The target was a DUF2384 domain-containing protein from Spirosomataceae, a family of unknown function; the sequence used may be only one domain of it. The binder was an antibody Fv, made of a VH and a VL chain. Every structure and every outcome below was computed by a structure prediction model, and none has been tested at the bench. Residues are numbered sequentially along each chain as shown, not by an antibody scheme.

Target sequence: MQKSHSLSEVHAKGIEVFENQEDFEVWLHAKIPALLNQKPLDLVDSEMGRKQVLNILNAILHGIHT

Starting design: VH: QVQLVQSGAEVKKPGSSVKVSCKASGGTFSRSLVSWVRQAPGQGLEWMGWIFPLINITNYAQKFQGRVIITADESSNTAYMELNSLKSEDTAVYYCAKNPNSSEEEEEEPSGFGLSIWGQGTMVTVSS VL: DIVLTQTPLSLPVSLGDQASISCRSSQSFQSEFVNLFVHWYLQKPGQSPKLLIYKVSDRASGVPDRFSGSGSGTDFTLKISRVEAEDLGVYFCSQRNEKTLWTFGAGTKLELK

Folding the sequences together gives this model.
């Protein structure tokens, strides 16, 4: 079964990556090349979009720790 | 506790370029958005653009699009702003500024809103 | 682009006066971030700007409680209940829109009569 991902989970991960709420909000509204120049904010309204955003945030976080 | 230290003043001729540096001291640029803001003598503040150094994404004010290049080197904790095709109207103090991140803040001040960390400014004078 | 209109541009005061500075946005912030993105800065002579008030009404660390911010929609206000000499300088409001663009008001110079 696929796990459902909440908006609060996206927010928590974003704060973990950027360590600043305003910087995370800037990222949410920016056109991101890895998301085909879509805004993360435009994706978080659907379960699939939240998964895409979490995957990108996890990838960024993993790159920080490697 | 975190300080942004900028390169020294520059005198430039019209048509040339300037590259101003901004180095984080006592902290890092890790995960931080860095903005560049300028102020012409006797005038207000004018936002130029920002960079997310970690993911190398920039955004520029429309006025500067095509003339400004903002870059960062995370290994040296330094951001750069290059302004090309200088005119006398570009004479200004240039500031870098950022929000703190939680790893840079003291425990009792967790806020991350607003540009709370500013460099000392770099005067760029464009004259013939 | 959003334009922030500050009034007055110059505010002569005597020490101990109450001061009030207005910032009006050309567009209402109708997103979830309207009240989160208006900030106020003080630039004292010869210094870099310093964050004073964030998210409309929250004081930055070390800012005395004589400073207060308020507002909503398009109209925002910074008040100083009793002006002290260290409060003199230029006050700027700022905002960020949903396209990650920042702008500043033109500034209000708080100065002695």
């Amino acid at each position: 079964m696929q796990k459902s991902h909440s908006l609060s989970e996206v927010h928590a991960k974003g704060i973990e990556v950027f360590e600043n709420q305003e910087d995370f909000e800037v990222w949410l509204h920016a056109k991101i090349p890895a998301l085909l120049n879509q805004k993360p904010l435009d994706l978080v309204d659907s379960e699939m979009g939240r998964k895409q955003v979490l995957n990108i945030l996890n990838a960024i976080l993993h790159g920080i720790h490697t | 506790q975190v300080q942004l230290v900028q390169s020294g003043a520059e005198v430039k001729k019209p048509g040339s370029s300037v590259k101003v540096s901004c180095k984080a001291s006592g902290g890092t640029f890790s995960r931080s958005l860095v903005s560049w803001v300028r102020q012409a003598p006797g005038q207000g503040l004018e936002w130029m653009g920002w960079i997310f150094p970690l993911i190398n994404i920039t955004n520029y004010a429309q006025k500067f699009q095509g003339r400004v290049i903002i870059t960062a080197d995370e290994s040296s904790n330094t951001a750069y702003m290059e302004l090309n095709s200088l005119k006398s109207e570009d004479t200004a103090v240039y500031y870098c500024a950022k929000n703190p991140n939680s790893s840079e803040e003291e425990e009792e001040e967790p806020s991350g809103f607003g540009l709370s960390i500013w460099g000392q400014g770099t005067m760029v004078t464009v004259s013939s | 682009d959003i334009v922030l209109t500050q009034t007055p541009l110059s505010l002569p005061v005597s020490l101990g006066d109450q001061a009030s500075i207005s910032c009006r946005s050309s567009q209402s912030f109708q997103s979830e971030f309207v009240n989160l993105f208006v900030h106020w800065y003080l630039q004292k002579p010869g210094q870099s700007p310093k964050l004073l008030i964030y998210k409309v009404s929250d004081r930055a660390s070390g800012v005395p409680d004589r400073f207060s911010g308020s507002g909503s929609g398009t109209d925002f206000t910074l008040k100083i209940s009793r002006v002290e000499a260290e409060d003199l300088g230029v006050y700027f409001c700022s905002q960020r829109n949903e396209k990650t663009l920042w702008t500043f008001g033109a500034g209000t110079k708080l100065e002695l009569k």

The starting design was modelled across a largely helical face of the target. From VH, Arg31 reached target Val17 and Glu19, while Trp50, Phe52, Leu54, Ile55 and Ile57 in CDR-H2 covered a mostly hydrophobic surface that included target Phe18, Val26, Trp27, Ile60 and Ile64. CDR-H3 followed the more polar stretch from target Glu19 to Glu22. From VL, Phe33 sat against target Leu41, His39 hydrogen-bonded to target Glu22, and Arg96 formed a salt bridge with target Glu25. VL Thr100 and Trp102 lay against target Val26. This design was the first current lead.

The first step was the mutation of VH asparagine 99 to serine. My guess is that it weakens binding, as the model ranked it below the current lead. Asn99, in CDR-H3, had hydrogen-bonded to target Asn20, Glu22 and Asp23; Ser99 kept only marginal contact with Asn20 and Glu22. The shorter side chain probably could not replace that polar network. The starting design stayed in place.

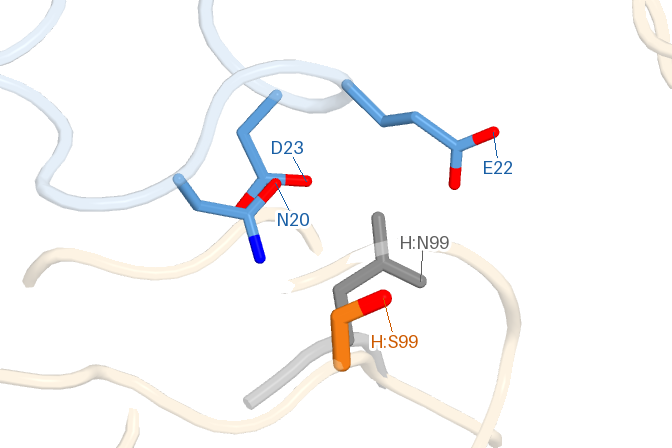
VH asparagine 99 to serine, with the old side chain in gray, the new one in orange and target Asn20, Glu22 and Asp23 in blue. The close-ups each come from a single predicted structure, whose polar contacts are dashed; the description keeps to bonds found in a majority of the models.

The next step changed VH phenylalanine 113 to tyrosine. In silico, this mutation should raise affinity for the target. Both side chains, near the end of CDR-H3, lay against target Gln21 and Glu22, so the listed contacts did not separate them. The added hydroxyl may simply suit this polar surface better than a bare ring. The variant became the current lead, and Tyr113 was carried forward.

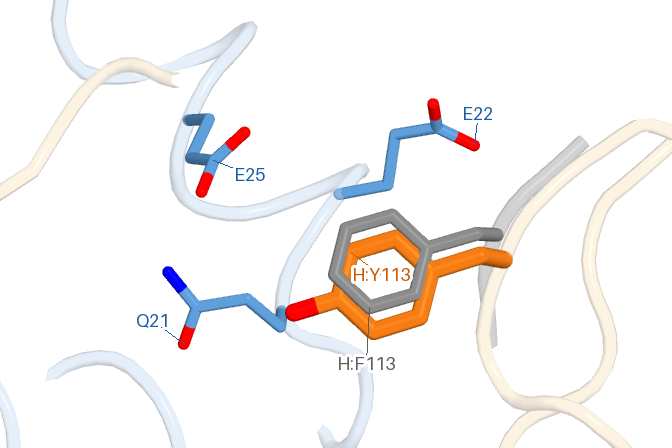
VH phenylalanine 113 to tyrosine, shown with target Gln21, Glu22 and Glu25.

In VL, glutamate 98 was then mutated to isoleucine. Benchmarked against the current lead, the variant ranked far lower for predicted binding. Residue 98, in CDR-L3, made only slight contact with target His29 before and after. A backbone hydrogen bond from VH Gly112 to target Asn20 disappeared, but the contacts do not account for so large a drop. Loss of the negative charge is one possible factor. The lead was unchanged.

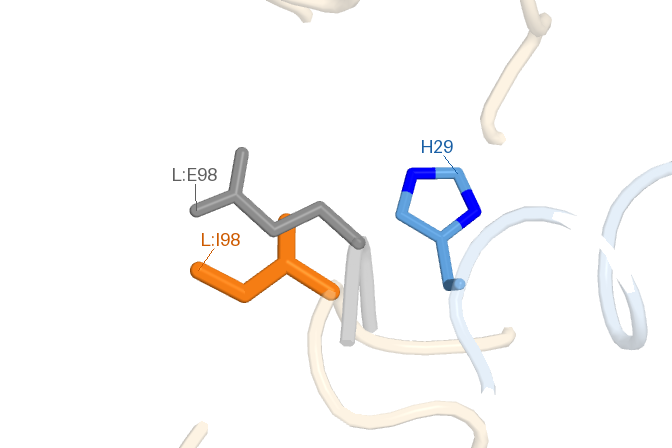
VL glutamate 98 to isoleucine, shown with target His29.

The following step took VH isoleucine 55 to valine. The model suggests that this mutation leaves affinity for the target about where it was. Either side chain in CDR-H2 rested on target Ile60, and both are hydrophobic and similar in size, which probably explains the tolerance. VH Ile57 lost its contact with target Ile32, and the Gly112 backbone hydrogen bond was again absent, without a predicted penalty. Ile55 was retained.

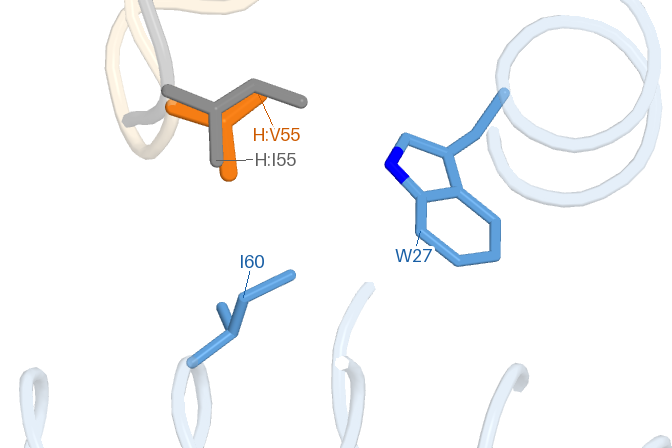
VH isoleucine 55 to valine, shown with target Trp27 and Ile60.

VL histidine 39 to tyrosine came next. My guess is that it leaves binding essentially unchanged, since the model ranked the two designs about equally. His39, in CDR-L1, hydrogen-bonded to target Glu22; Tyr39 kept that bond and also lay against the same residue. VH Asn101 gained a hydrogen bond to target Glu19. Why these additions brought no predicted benefit is not clear from the contacts. His39 stayed in the lead.

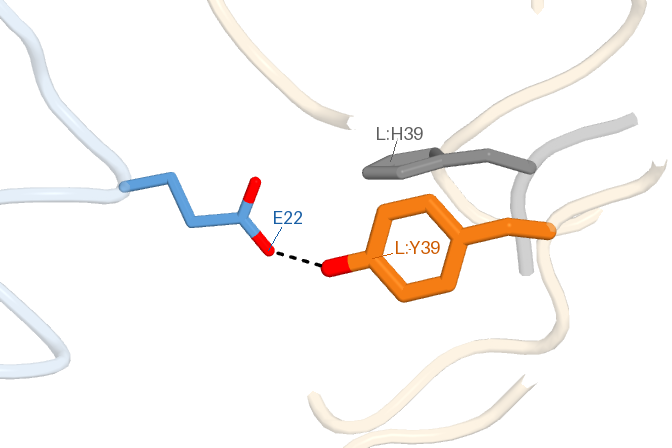
VL histidine 39 to tyrosine, shown with target Glu22.

The next mutation was VL arginine 96 to serine. In silico, it should lower affinity for the target by a large margin. Arg96, in CDR-L3, had paired with target Glu25 through a salt bridge and touched target Val26. The model did not place the serine variant reliably, so its contacts cannot be described. Serine carries no charge to answer Glu25, a likely reason for the loss. The lead kept Arg96.

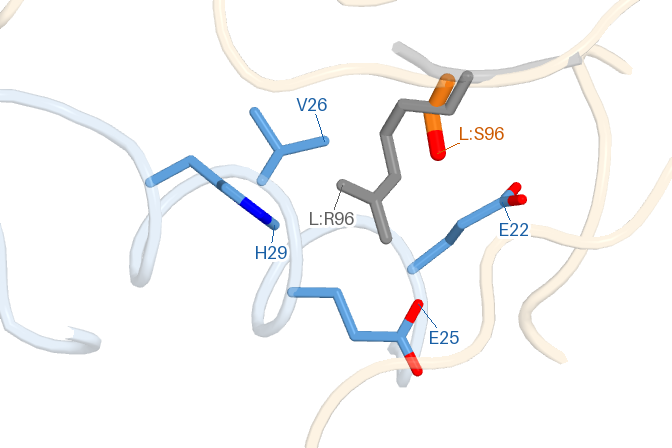
VL arginine 96 to serine, shown with target Glu22, Glu25, Val26 and His29.

At the centre of CDR-H2, VH phenylalanine 52 was changed to tyrosine. Benchmarked against the current lead, the variant ranked far lower for predicted binding. Phe52 had nestled among target Phe18, Asp23, Val26 and Trp27. No dependable position was predicted for the variant. A hydroxyl may be poorly accommodated in such largely hydrophobic surroundings. Phe52 was kept.

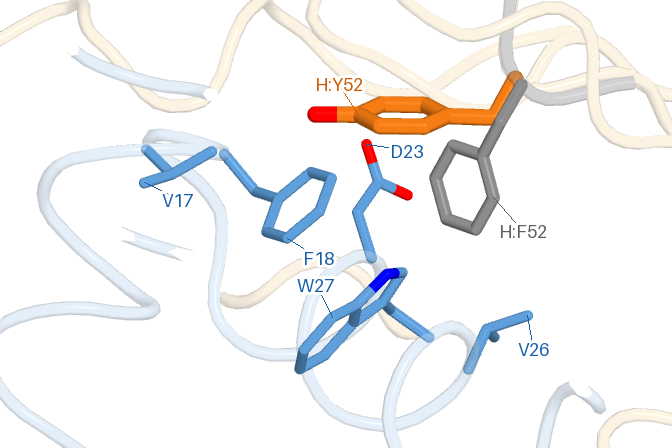
VH phenylalanine 52 to tyrosine, with the variant laid onto the earlier design's pose beside target Val17, Phe18, Asp23, Val26 and Trp27.

The following step mutated VH serine 32 to valine. The model suggests that this leaves affinity for the target far lower than before. Ser32, in CDR-H1, had only grazed target Asp23, and Val32 made similarly light contact with Asn20 and Asp23. Elsewhere, VH Phe52 lost its contacts with target Asp23, Val26 and Trp27. A nonpolar side chain beside polar target residues may have been unfavourable. Ser32 remained.

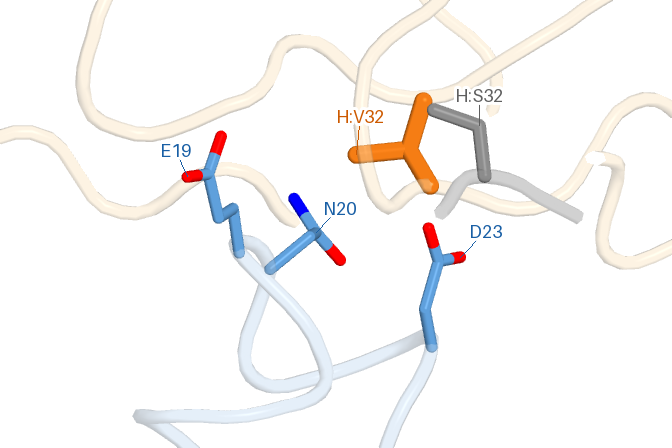
VH serine 32 to valine, shown with target Glu19, Asn20 and Asp23.

Position 113 was revisited with VH tyrosine 113 to asparagine. My guess is that this weakens binding severely, given a predicted rank far below the current lead. Tyr113 had covered target Gln21 and Glu22. Asn113 hydrogen-bonded to the backbone of Glu22 and still touched that residue, but lost Gln21. VH Arg31 and Leu54 also gave up contacts with target Ile64. One polar bond probably did not compensate for the missing aromatic ring. Tyr113 was retained.

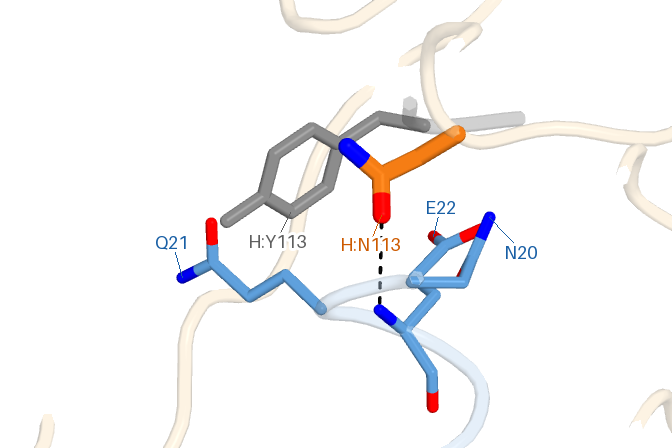
VH tyrosine 113 to asparagine, shown with target Asn20, Gln21 and Glu22.

VH arginine 31 to aspartate followed. In silico, this mutation should greatly lower affinity for the target. Arg31, in CDR-H1, had formed a salt bridge with target Glu19 and a hydrogen bond to the backbone of Val17, and had also touched Ile64. The variant had no trustworthy predicted placement. Reversing the charge would set aspartate against Glu19, where repulsion is the likely problem. The lead was unaltered.

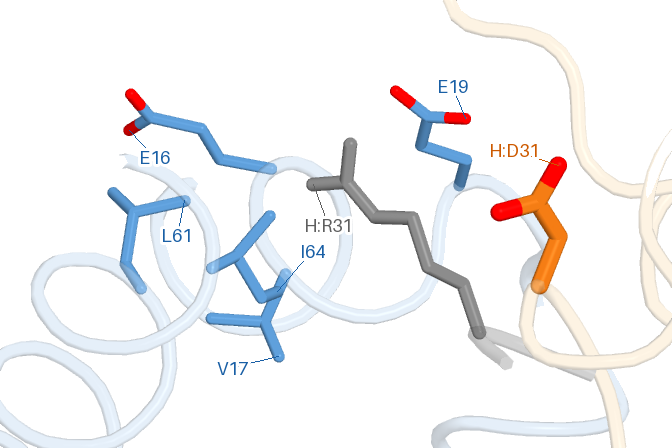
VH arginine 31 to aspartate, with the variant laid onto the earlier design's pose beside target Glu16, Val17, Glu19, Leu61 and Ile64.

VL glutamate 98 was next mutated to proline. Benchmarked against the current lead, the variant ranked far lower for predicted binding. Pro98 gained a backbone hydrogen bond to target His29, yet VH Phe52 lost its contacts with target Asp23, Val26 and Trp27. The contacts do not show how a change in VL led to that distant loss. As with isoleucine, the negative charge was gone. Glu98 was kept.

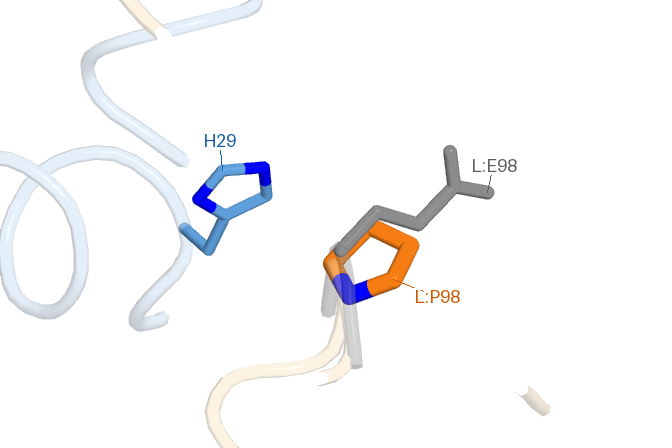
VL glutamate 98 to proline, shown with target His29.

In CDR-H3, VH serine 102 was replaced by leucine. The model suggests that this mutation leaves affinity for the target higher than before. The backbone-to-backbone hydrogen bond with target Glu19 was preserved, and the leucine side chain now also lay against that residue. This extra coverage from a larger side chain may have helped, although VH Arg31 lost its packing against Glu19, Leu54 left Ile60, and the Gly112 backbone hydrogen bond to Asn20 was absent. Leu102 joined Tyr113 in the new current lead.

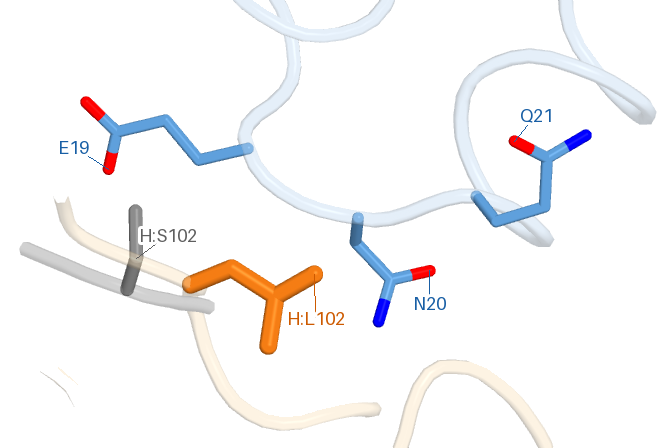
VH serine 102 to leucine, shown with target Glu19, Asn20 and Gln21.

The next step altered VL phenylalanine 33 to tyrosine. My guess is that it weakens binding, because the model placed it below the current lead. Phe33, in CDR-L1, had been surrounded by target Leu7, His11, Phe24, Leu28 and Leu41. Tyr33 kept Leu7 and Leu41, picked up Val44 and a hydrogen bond to Asp45, but lost the others. The polar hydroxyl probably suited this mainly hydrophobic pocket less well. Phe33 stayed.

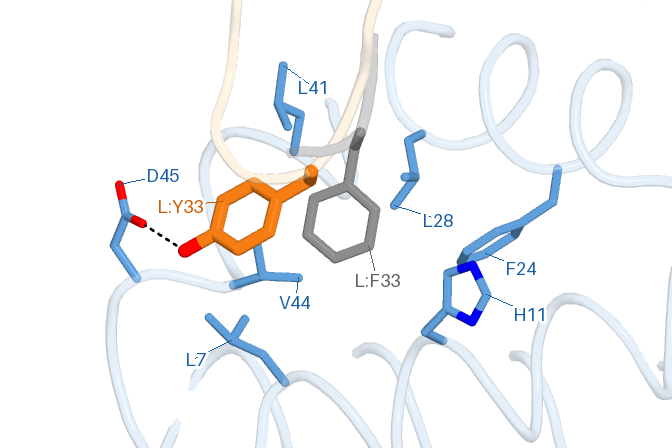
VL phenylalanine 33 to tyrosine, shown with target Leu7, His11, Phe24, Leu28, Leu41, Val44 and Asp45.

VL glutamate 98 to serine was the following mutation. In silico, it should lower affinity for the target by a wide margin. Glu98 had made only light contact with target His29, and the model offered no reliable position for the variant. Serine is small and polar, unlike isoleucine or proline, but it too lacks the negative charge. That shared loss remains a tentative explanation, since the contacts reveal little. The lead retained Glu98.

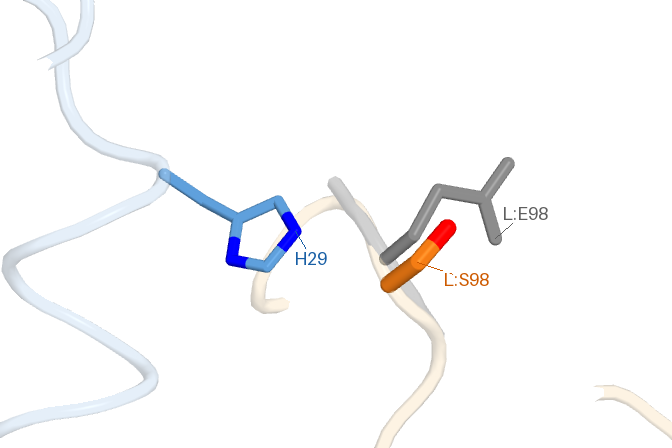
VL glutamate 98 to serine, shown with target His29.

VH tryptophan 50 was then changed to tyrosine. Benchmarked against the current lead, the variant ranked far lower for predicted binding. Trp50, in CDR-H2, had covered target Val26 and Ala30; Tyr50 reached only Val26. Nearby, VH Ile55 moved from target Ile60 to Trp27. The smaller aromatic side chain probably left part of this hydrophobic patch uncovered. Trp50 was kept.

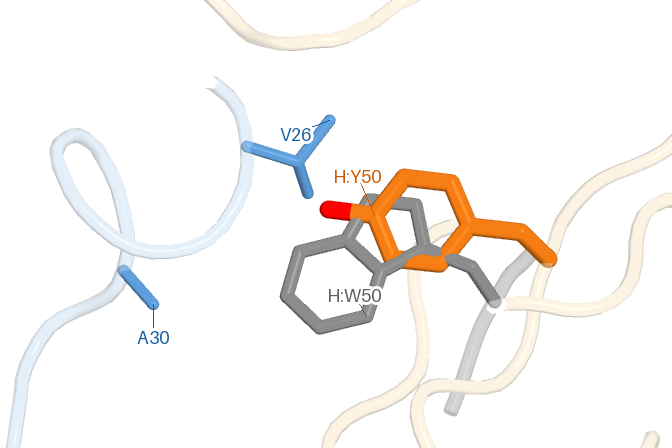
VH tryptophan 50 to tyrosine, shown with target Val26 and Ala30.

A second change at position 52 took VH phenylalanine 52 to leucine. The model suggests that this leaves affinity for the target lower than before, though the fall was less severe than with tyrosine. Leu52 still met target Phe18 and Trp27 but lost Asp23 and Val26. Leucine preserves the nonpolar character but not the aromatic ring, which may explain the intermediate result. Phe52 remained in the lead.

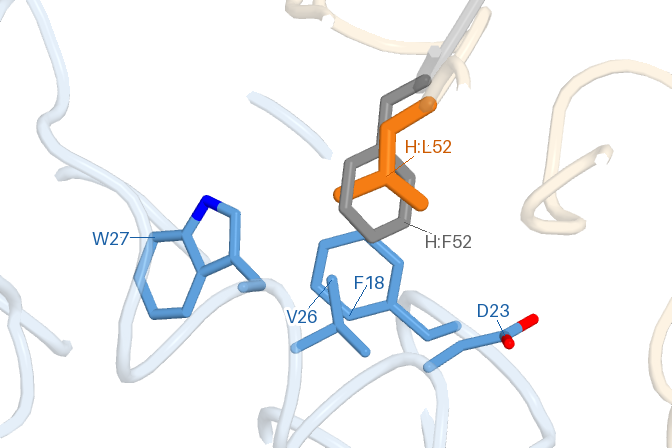
VH phenylalanine 52 to leucine, shown with target Phe18, Asp23, Val26 and Trp27.

VL threonine 100 was mutated to glycine. My guess is that this weakens binding greatly, as its predicted rank fell far below the current lead. Thr100, in CDR-L3, had rested against target Val26 and His29; Gly100 lost Val26 and only brushed His29. Removing the side chain probably left a gap. New contacts from VH Arg31, Leu33 and Leu54 did not offset the predicted loss. Thr100 was retained.

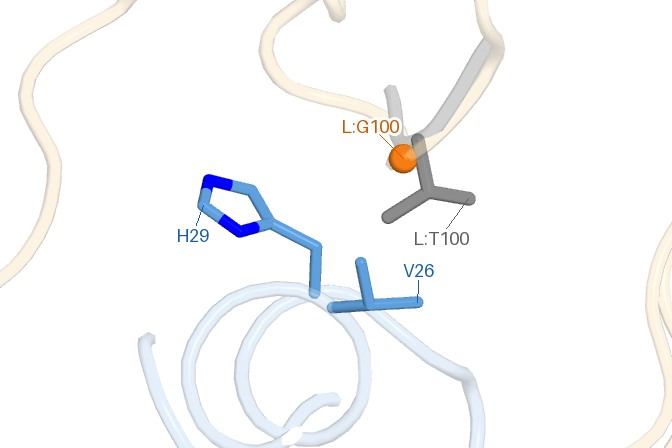
VL threonine 100 to glycine, shown with target Val26 and His29.

The best design overall was therefore the starting Fv with VH Tyr113 and VH Leu102, and it ranked far better than the start for predicted binding. Its modelled interface carried moderate confidence. There, Tyr113 contacted target Gln21, Glu22 and Glu25 and hydrogen-bonded to Glu25, Leu102 lay along Glu19, and VL Arg96 formed salt bridges with both Glu22 and Glu25.

Final design: VH: QVQLVQSGAEVKKPGSSVKVSCKASGGTFSRSLVSWVRQAPGQGLEWMGWIFPLINITNYAQKFQGRVIITADESSNTAYMELNSLKSEDTAVYYCAKNPNLSEEEEEEPSGYGLSIWGQGTMVTVSS VL: DIVLTQTPLSLPVSLGDQASISCRSSQSFQSEFVNLFVHWYLQKPGQSPKLLIYKVSDRASGVPDRFSGSGSGTDFTLKISRVEAEDLGVYFCSQRNEKTLWTFGAGTKLELK

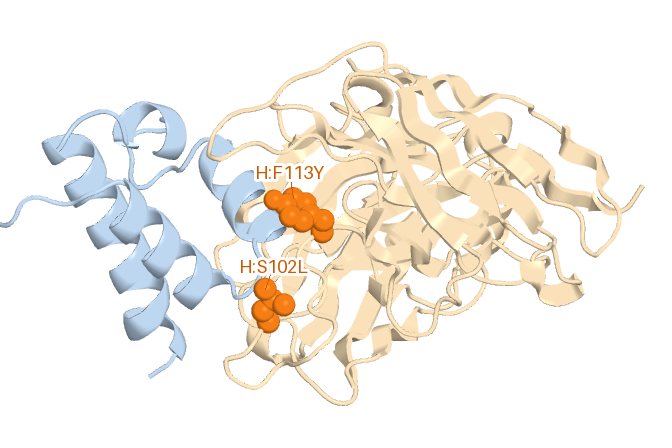
The whole final complex, with the target in pale blue, the binder in pale orange and the side chains that differ from the start as orange spheres.

Taken together, the predictions favor a binder that matches two kinds of surface on this target. Around target Phe18, Val26, Trp27 and Ala30, they favor large, nonpolar aromatic side chains: phenylalanine at VH 52, ahead of leucine and well ahead of tyrosine, and tryptophan at VH 50, well ahead of tyrosine. Phenylalanine was likewise preferred to tyrosine at VL 33, in the pocket near target Leu7 and Leu41. At VL 100, threonine was strongly favored over glycine, so a side chain that fills space against Val26 appears useful.

Along the acidic and polar stretch, the predictions favor positive charge at VH 31, facing target Glu19, and at VL 96, facing Glu25. Aspartate at the first and serine at the second were both strongly disfavored. Asparagine at VH 99 was preferred to serine, and leucine at VH 102 to serine. At VH 113, tyrosine ranked above phenylalanine and far above asparagine, which suggests that this site wants an aromatic ring with a polar group. The same hydroxyl was disfavored at VH 52 and VL 33, so its value depended on its surroundings.

Some positions call for caution. VL Glu98 was strongly preferred to isoleucine, proline and serine despite its slight contact, and the reason is unresolved. VH Ser32 was likewise much preferred to valine. By contrast, VH 55 accepted isoleucine or valine, and VL 39 accepted histidine or tyrosine, with little predicted change. The predictions therefore favor keeping the large hydrophobic anchors and the positive charges, avoiding acidic residues opposite target Glu19, and not judging a position by its visible contacts alone.